Nanobody mutants against the tRNA-splicing ligase RtcB

Target, RtcB: MQNENIPKDIKKINEVTWEIPTSYKEGMNVPARIIATEKLLNQMDKGVFDQVTNVACLPGIVRHAYCMPDGH

Starting nanobody (both chains numbered sequentially): QVQLQESGGGLVQAGGSLRLSCAASGSSVSDGMYGWYRQAPGKEREFVAAIIIGGFTVYADSVKGRFTISRDNAKNTVYLQMNSLKPEDTAVYYCAVWDDSLKRFAYWGQGTQVTVSS

A model of the two together, with the target as the first chain:
Amino acid sequence: MQNENIPKDIKKINEVTWEIPTSYKEGMNVPARIIATEKLLNQMDKGVFDQVTNVACLPGIVRHAYCMPDGH
Amino acid sequence: QVQLQESGGGLVQAGGSLRLSCAASGSSVSDGMYGWYRQAPGKEREFVAAIIIGGFTVYADSVKGRFTISRDNAKNTVYLQMNSLKPEDTAVYYCAVWDDSLKRFAYWGQGTQVTVSS
């Protein structure tokens, strides 16, 4: 991967789905899934990875935190 | 002082749609992380959706593909478009904004009731 901000242990689920394991950040209750092409993933700012994994730490979240592009 | 006011709740038949609004003051919807939570009677608050930096949105599994969070920067308002509603979506819906220094959703609206009949 060409983006240093991408978590090193990210797992490719399919061509448009990537999973950050709960081991990435202390307090993550669920894995984070990112719906993006590899091209988009390589363009994402560090803040996006920080914020989706912060959501994955929230109380009352179950199964996954699904991050996807805004439709605009 | 951050203030949030939810609106748009109501009674709707299963399979129907509703759009919730969260009007913000004292905080910019273009700069902050905004989210929706819900709480059904006798249950703990549940994360629903958030809009985050970089034009990205985050959803809980239970609403992914049915609900869409969005914002209108000119109106300083965040929306939750709820489609294919189910009785299980019945809850009070709360808008909230993240406080980066506290590392949590720290400012909350008073909530708007959504009731989905079967």

All structures and binding outcomes here are computed predictions, not assay results.

The first mutant combines G55W, F56M and V58W. Binder Gly55 hydrogen-bonds to the target's Asp70 backbone, Phe56 covers target Leu40, Met44, Val48 and Cys67 to Pro69, and Val58 meets target Val52, Val55 and Ala65 to Cys67. Would you keep this mutant or drop it?

Prediction: Drop it; computed binding suffers badly. No reliable pose emerges, so contacts cannot say which change is responsible.

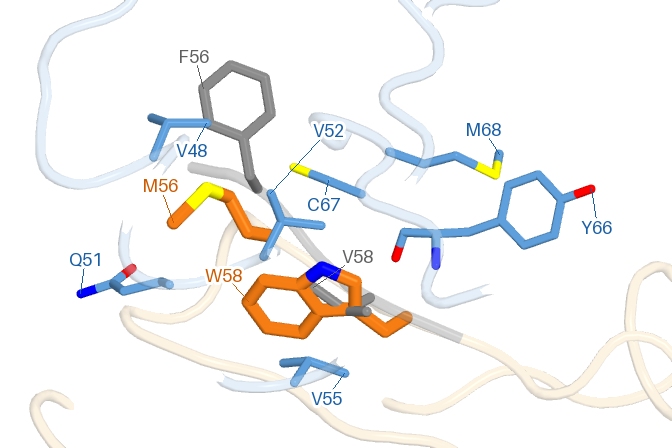
V58W and F56M, old side chains gray and new ones orange, with target residues including Val48, Val52 and Cys67 in blue. Throughout, dashed lines are the polar contacts of just the one model drawn; the text follows the consensus of the predictions, so the two can differ.

V58E alone replaces that same valine. Is it something I'd regret ordering?

Prediction: Probably; modelled binding gets much worse. Glu58 touches target Val55 and bonds to the target's Tyr66 backbone, but loses the other packing. Burying a charge among hydrophobic residues is probably costly.

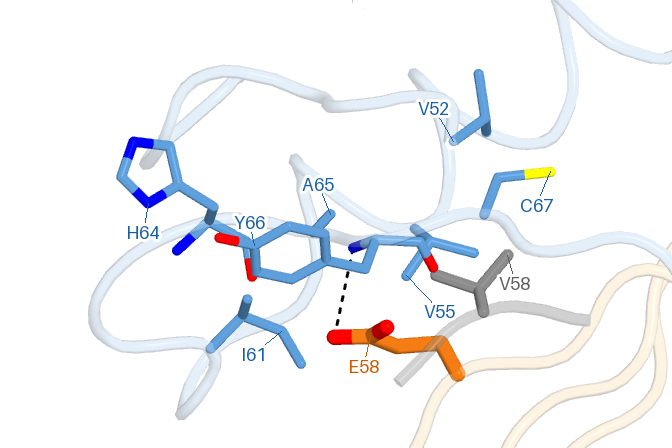
V58E near target Val52, Val55 and Tyr66.

F56S replaces the ring lying against target Met44, Val48 and their neighbors. Is it tolerated without loss of affinity?

Prediction: No, predicted affinity falls. Ser56 rests only against target Pro69 and bonds to the target's Asp70 backbone, while binder Gly55 loses its bond there. The new bond apparently cannot replace hydrophobic contact.

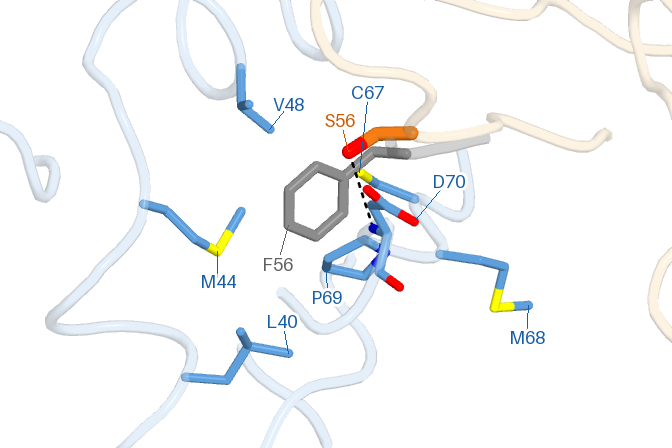
F56S near target Met44, Val48, Pro69 and Asp70.

F56H puts a different ring on the same patch. Would dropping it mean missing a better binder?

Prediction: No, computed binding declines. His56 touches target Val48 and Pro69 and bonds to the Asp70 backbone, but binder Gly55 and Thr57 each lose a hydrogen bond. Histidine may be too polar here.

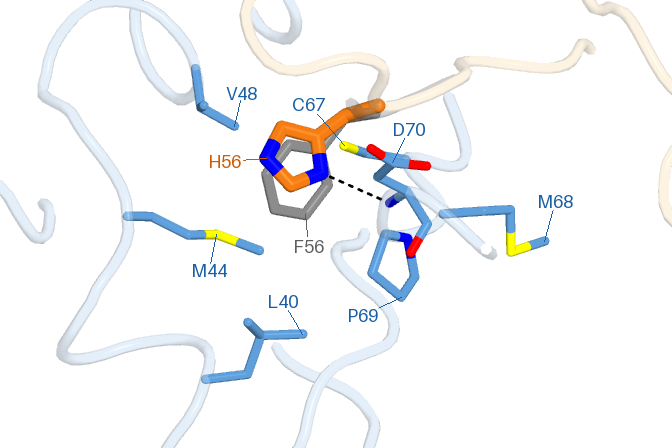
F56H near target Val48, Pro69 and Asp70.

Binder Ile52 touches target Gln51, Gly54 has no lasting contact, and Phe105 meets target Leu58. Tighter or looser binding after I52L, G54S and F105M?

Prediction: Tighter, as modelled, so this becomes the parent, the design on which further changes are made. Leu52 reaches target Val48 as well as Gln51, Ser54 only grazes the target, and Met105 stays against target Leu58. Binder Tyr37 gains a bond to the target's Pro59 backbone. The fit may be better overall, but no single change can take the credit.

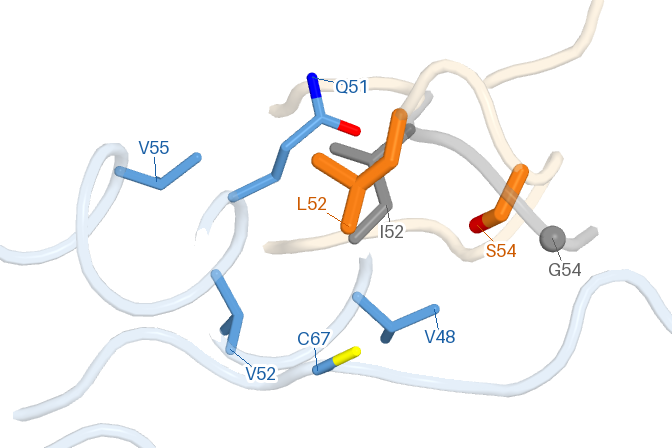
I52L and G54S near target Val48 and Gln51.

Binder Ile53 leans on target Gln51 and bonds to it through its own backbone. Would you keep I53T or drop it?

Prediction: Keep it as the new parent; computed binding improves. Thr53 retains both interactions and adds a side-chain hydrogen bond to Gln51. Pairing a hydroxyl with that amide probably explains the gain.

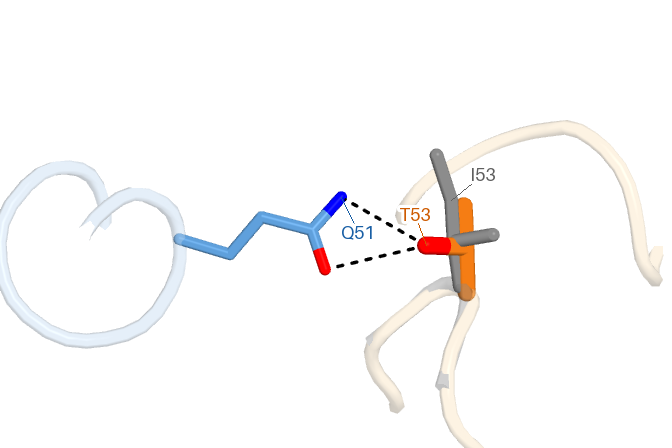
I53T beside target Gln51.

Binder Ser54 skims the surface, Thr57 pairs backbones with target Met68, and Tyr59 does so with target Tyr66 while resting on Met68. Would I regret ordering S54T with T57L and Y59T?

Prediction: Probably; modelled binding is far worse. The backbone pairing survives, Thr54 touches target Val48 and Leu57 touches target Asp70. However, Thr59 no longer reaches Met68, and binder Asp61 loses its bonds to target His64. These losses may matter, though the changes cannot be separated.

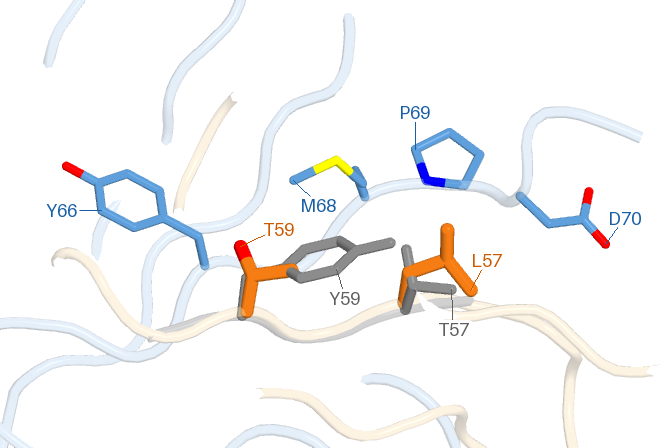
T57L and Y59T near target Tyr66, Met68 and Asp70.

Binder Trp98, in CDR3, lies against target Asn54 and Leu58. Is W98Y tolerated without loss of affinity?

Prediction: Yes, predicted affinity even improves, and this becomes the parent. Tyr98 touches the same residues, so the contacts do not explain the gain.

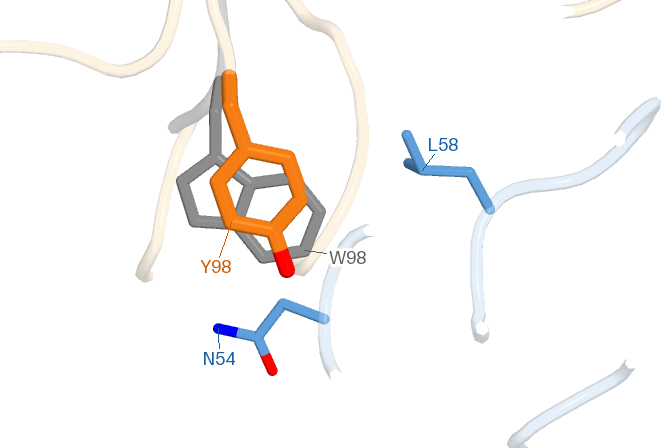
W98Y beside target Asn54 and Leu58.

Binder Thr53 bonds to target Gln51, Gly55 now brushes target Asp70, and Phe56 covers the hydrophobic patch. Would skipping T53S with G55S and F56L mean missing a better binder?

Prediction: No, computed binding declines sharply. Ser53 loses the Gln51 bonds, Ser55 finds no stable partner, and Leu56 misses target Met44 and Met68. Losing hold of Gln51 is a plausible cause, though untested alone.

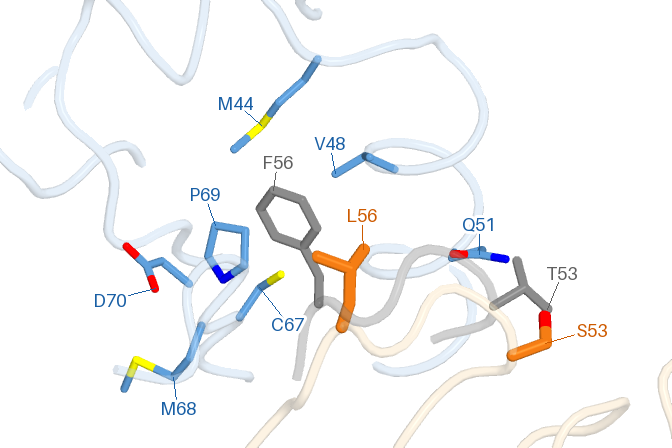
F56L and T53S near target Met44, Val48 and Gln51.

Binder Tyr59 pairs with the target's Tyr66 backbone and rests on target Met68. Tighter or looser after Y59L?

Prediction: Neither, really, as modelled, and the parent stays. Leu59 preserves both interactions, suggesting that the aromatic ring is dispensable.

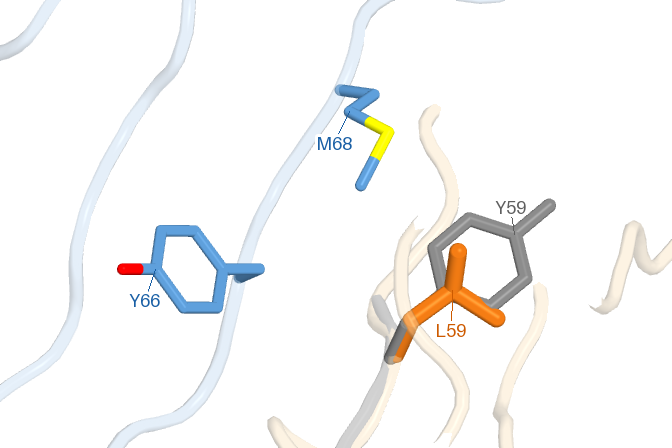
Y59L beside target Tyr66 and Met68.

Binder Phe56 now spans target Met44, Val48 and Cys67 to Pro69. Would you keep F56V or drop it?

Prediction: Either way; computed binding hardly shifts, and the parent retains Phe56. Val56 touches only target Val48 and Pro69, the pair histidine rests on in the starting background. Nonpolar character may therefore matter more than size.

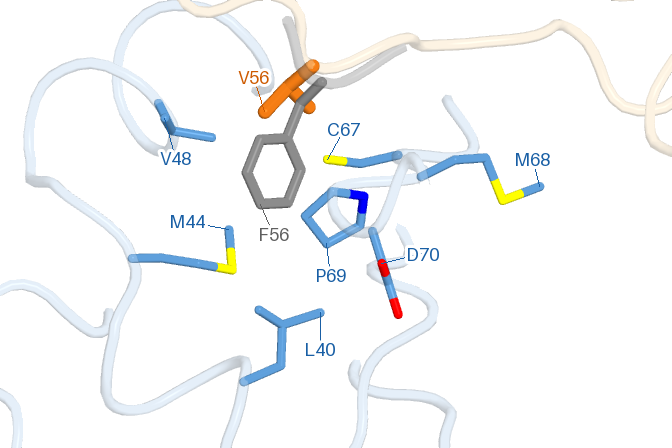
F56V near target Met44, Val48 and Pro69.

Binder Met105 sits against target Leu58. Would I regret ordering the reversion M105F?

Prediction: Not really; expected binding is about the same, and the parent stays. Phe105 also meets Leu58, although binder Tyr98 loses touch with target Asn54. Either hydrophobic side chain seems to serve.

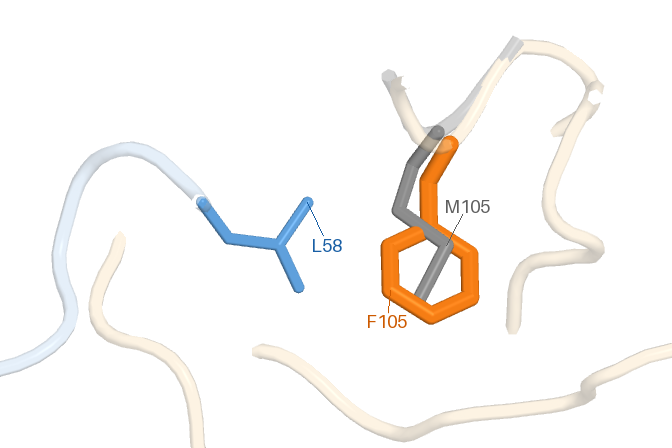
M105F beside target Leu58.

Binder Leu52 and Thr53 engage target Gln51, while Gly55 lies near target Asp70. Are L52I, T53I and G55D tolerated together?

Prediction: No, much predicted affinity is lost. Both isoleucines add packing, but the hydroxyl bond to Gln51 disappears, as do bonds to target Pro59 and Gly60. Asp55 makes a backbone bond with Asp70 while bringing negative charges together. Repulsion and the lost bonds may both contribute.

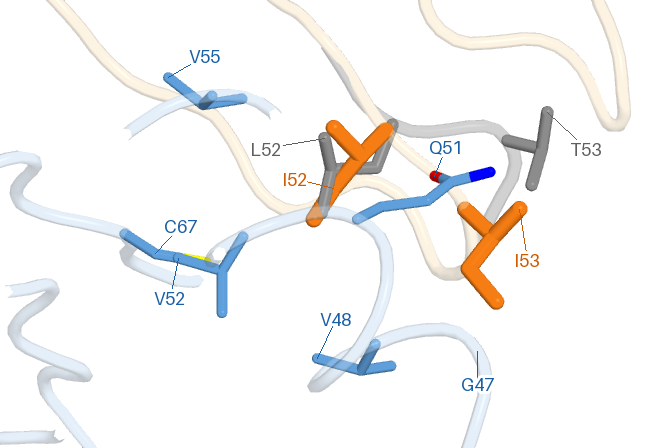
L52I and T53I near target Gly47, Val48, Gln51 and Val52.

Binder Phe56 and Tyr59 both touch target Met68, and Val58 nestles among target Val52, Val55, Ala65 and Cys67. I'm tempted to drop F56Y with V58L and Y59L. Would I miss a better binder?

Prediction: No, modelled binding falls steeply. Tyr56 loses Met68, Leu58 trades target Ala65 for Tyr66, and Leu59 keeps its contacts. Since Y59L alone is neutral, suspicion falls on the hydroxyl at 56 or the extra bulk at 58.

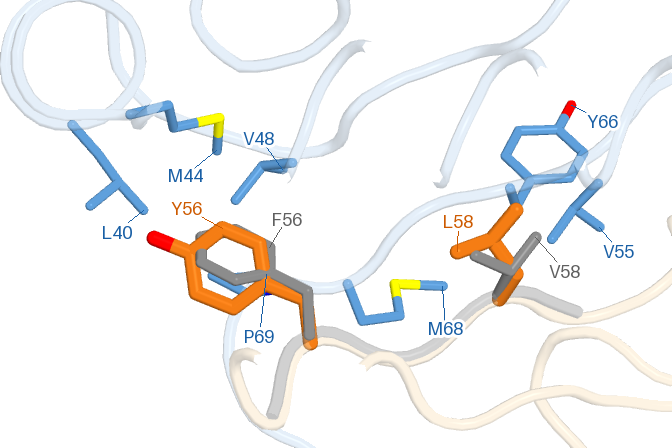
F56Y and V58L near target Met44, Val55 and Tyr66.

Binder Leu52 touches target Gln51, Gly55 grazes target Asp70, and Met105 meets target Leu58. Tighter or looser after L52I, G55D and M105F?

Prediction: Looser, as computed. Ile52 adds target Val48, Phe105 keeps Leu58, and Asp55 again bonds to the backbone of the like-charged Asp70. With M105F neutral alone, repulsion is a likely cause, though L52I may contribute.

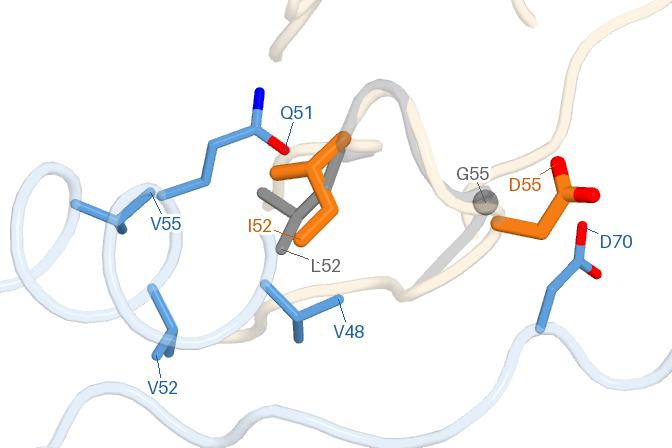
L52I and G55D near target Val48, Gln51 and Asp70.

Binder Phe56 and Tyr59 rest on target Met68, and Thr57 bonds to its backbone through both backbone and hydroxyl. Would you keep or drop F56L with T57I and Y59N?

Prediction: Drop it; computed binding suffers greatly. Backbone pairing persists and Ile57 touches target Met68 and Asp70, but the hydroxyl bond is gone, and neither Leu56 nor Asn59 reaches Met68. These losses may add up.

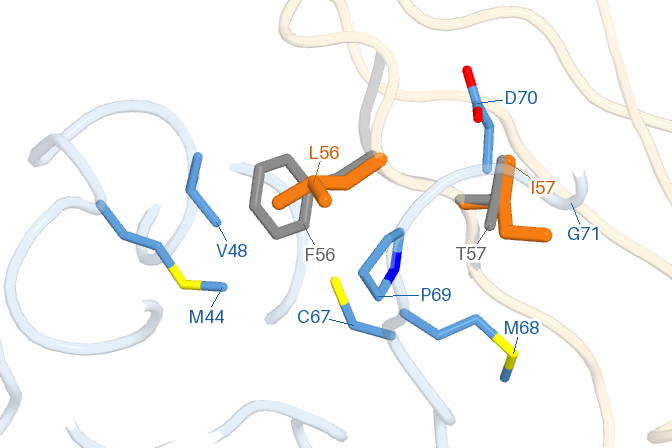
F56L and T57I near target Met44, Met68 and Asp70.

The best design carries I52L, I53T, G54S, W98Y and F105M, and is predicted to bind far better than the starting nanobody.

Final sequence: QVQLQESGGGLVQAGGSLRLSCAASGSSVSDGMYGWYRQAPGKEREFVAAILTSGFTVYADSVKGRFTISRDNAKNTVYLQMNSLKPEDTAVYYCAVYDDSLKRMAYWGQGTQVTVSS

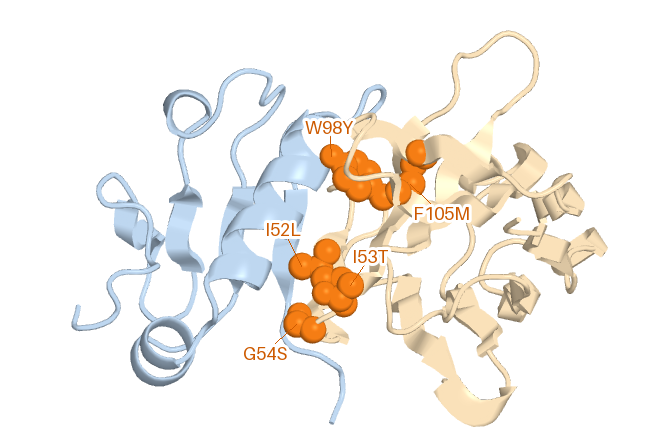
The final complex, with the target pale blue, the binder pale orange and the changed side chains as orange spheres.

The predictions favor an interface carried by CDR2, with binder residues 57 and 59 pairing backbones with target Met68 and Tyr66. They favor threonine at 53 to bond with target Gln51, a nonpolar phenylalanine or valine at 56, compact valine at 58, and tyrosine or leucine at 59 to cover Met68. Binder Leu52, Ser54 and Thr57 are worth retaining, though none is tested alone.

Outside CDR2, tyrosine is preferred to tryptophan at binder position 98, and either methionine or phenylalanine suits 105, both positions lying against target Leu58. Framework Tyr37, Phe47, Asp61 and Lys64 add contacts, including Asp61's salt bridge to target Arg63, but are never varied. The predictions argue against polar side chains at 56 and glutamate at 58. Less certainly, because the evidence comes from combined changes, they also argue against enlarging Val58 or replacing Gly55, particularly with an acid beside target Asp70.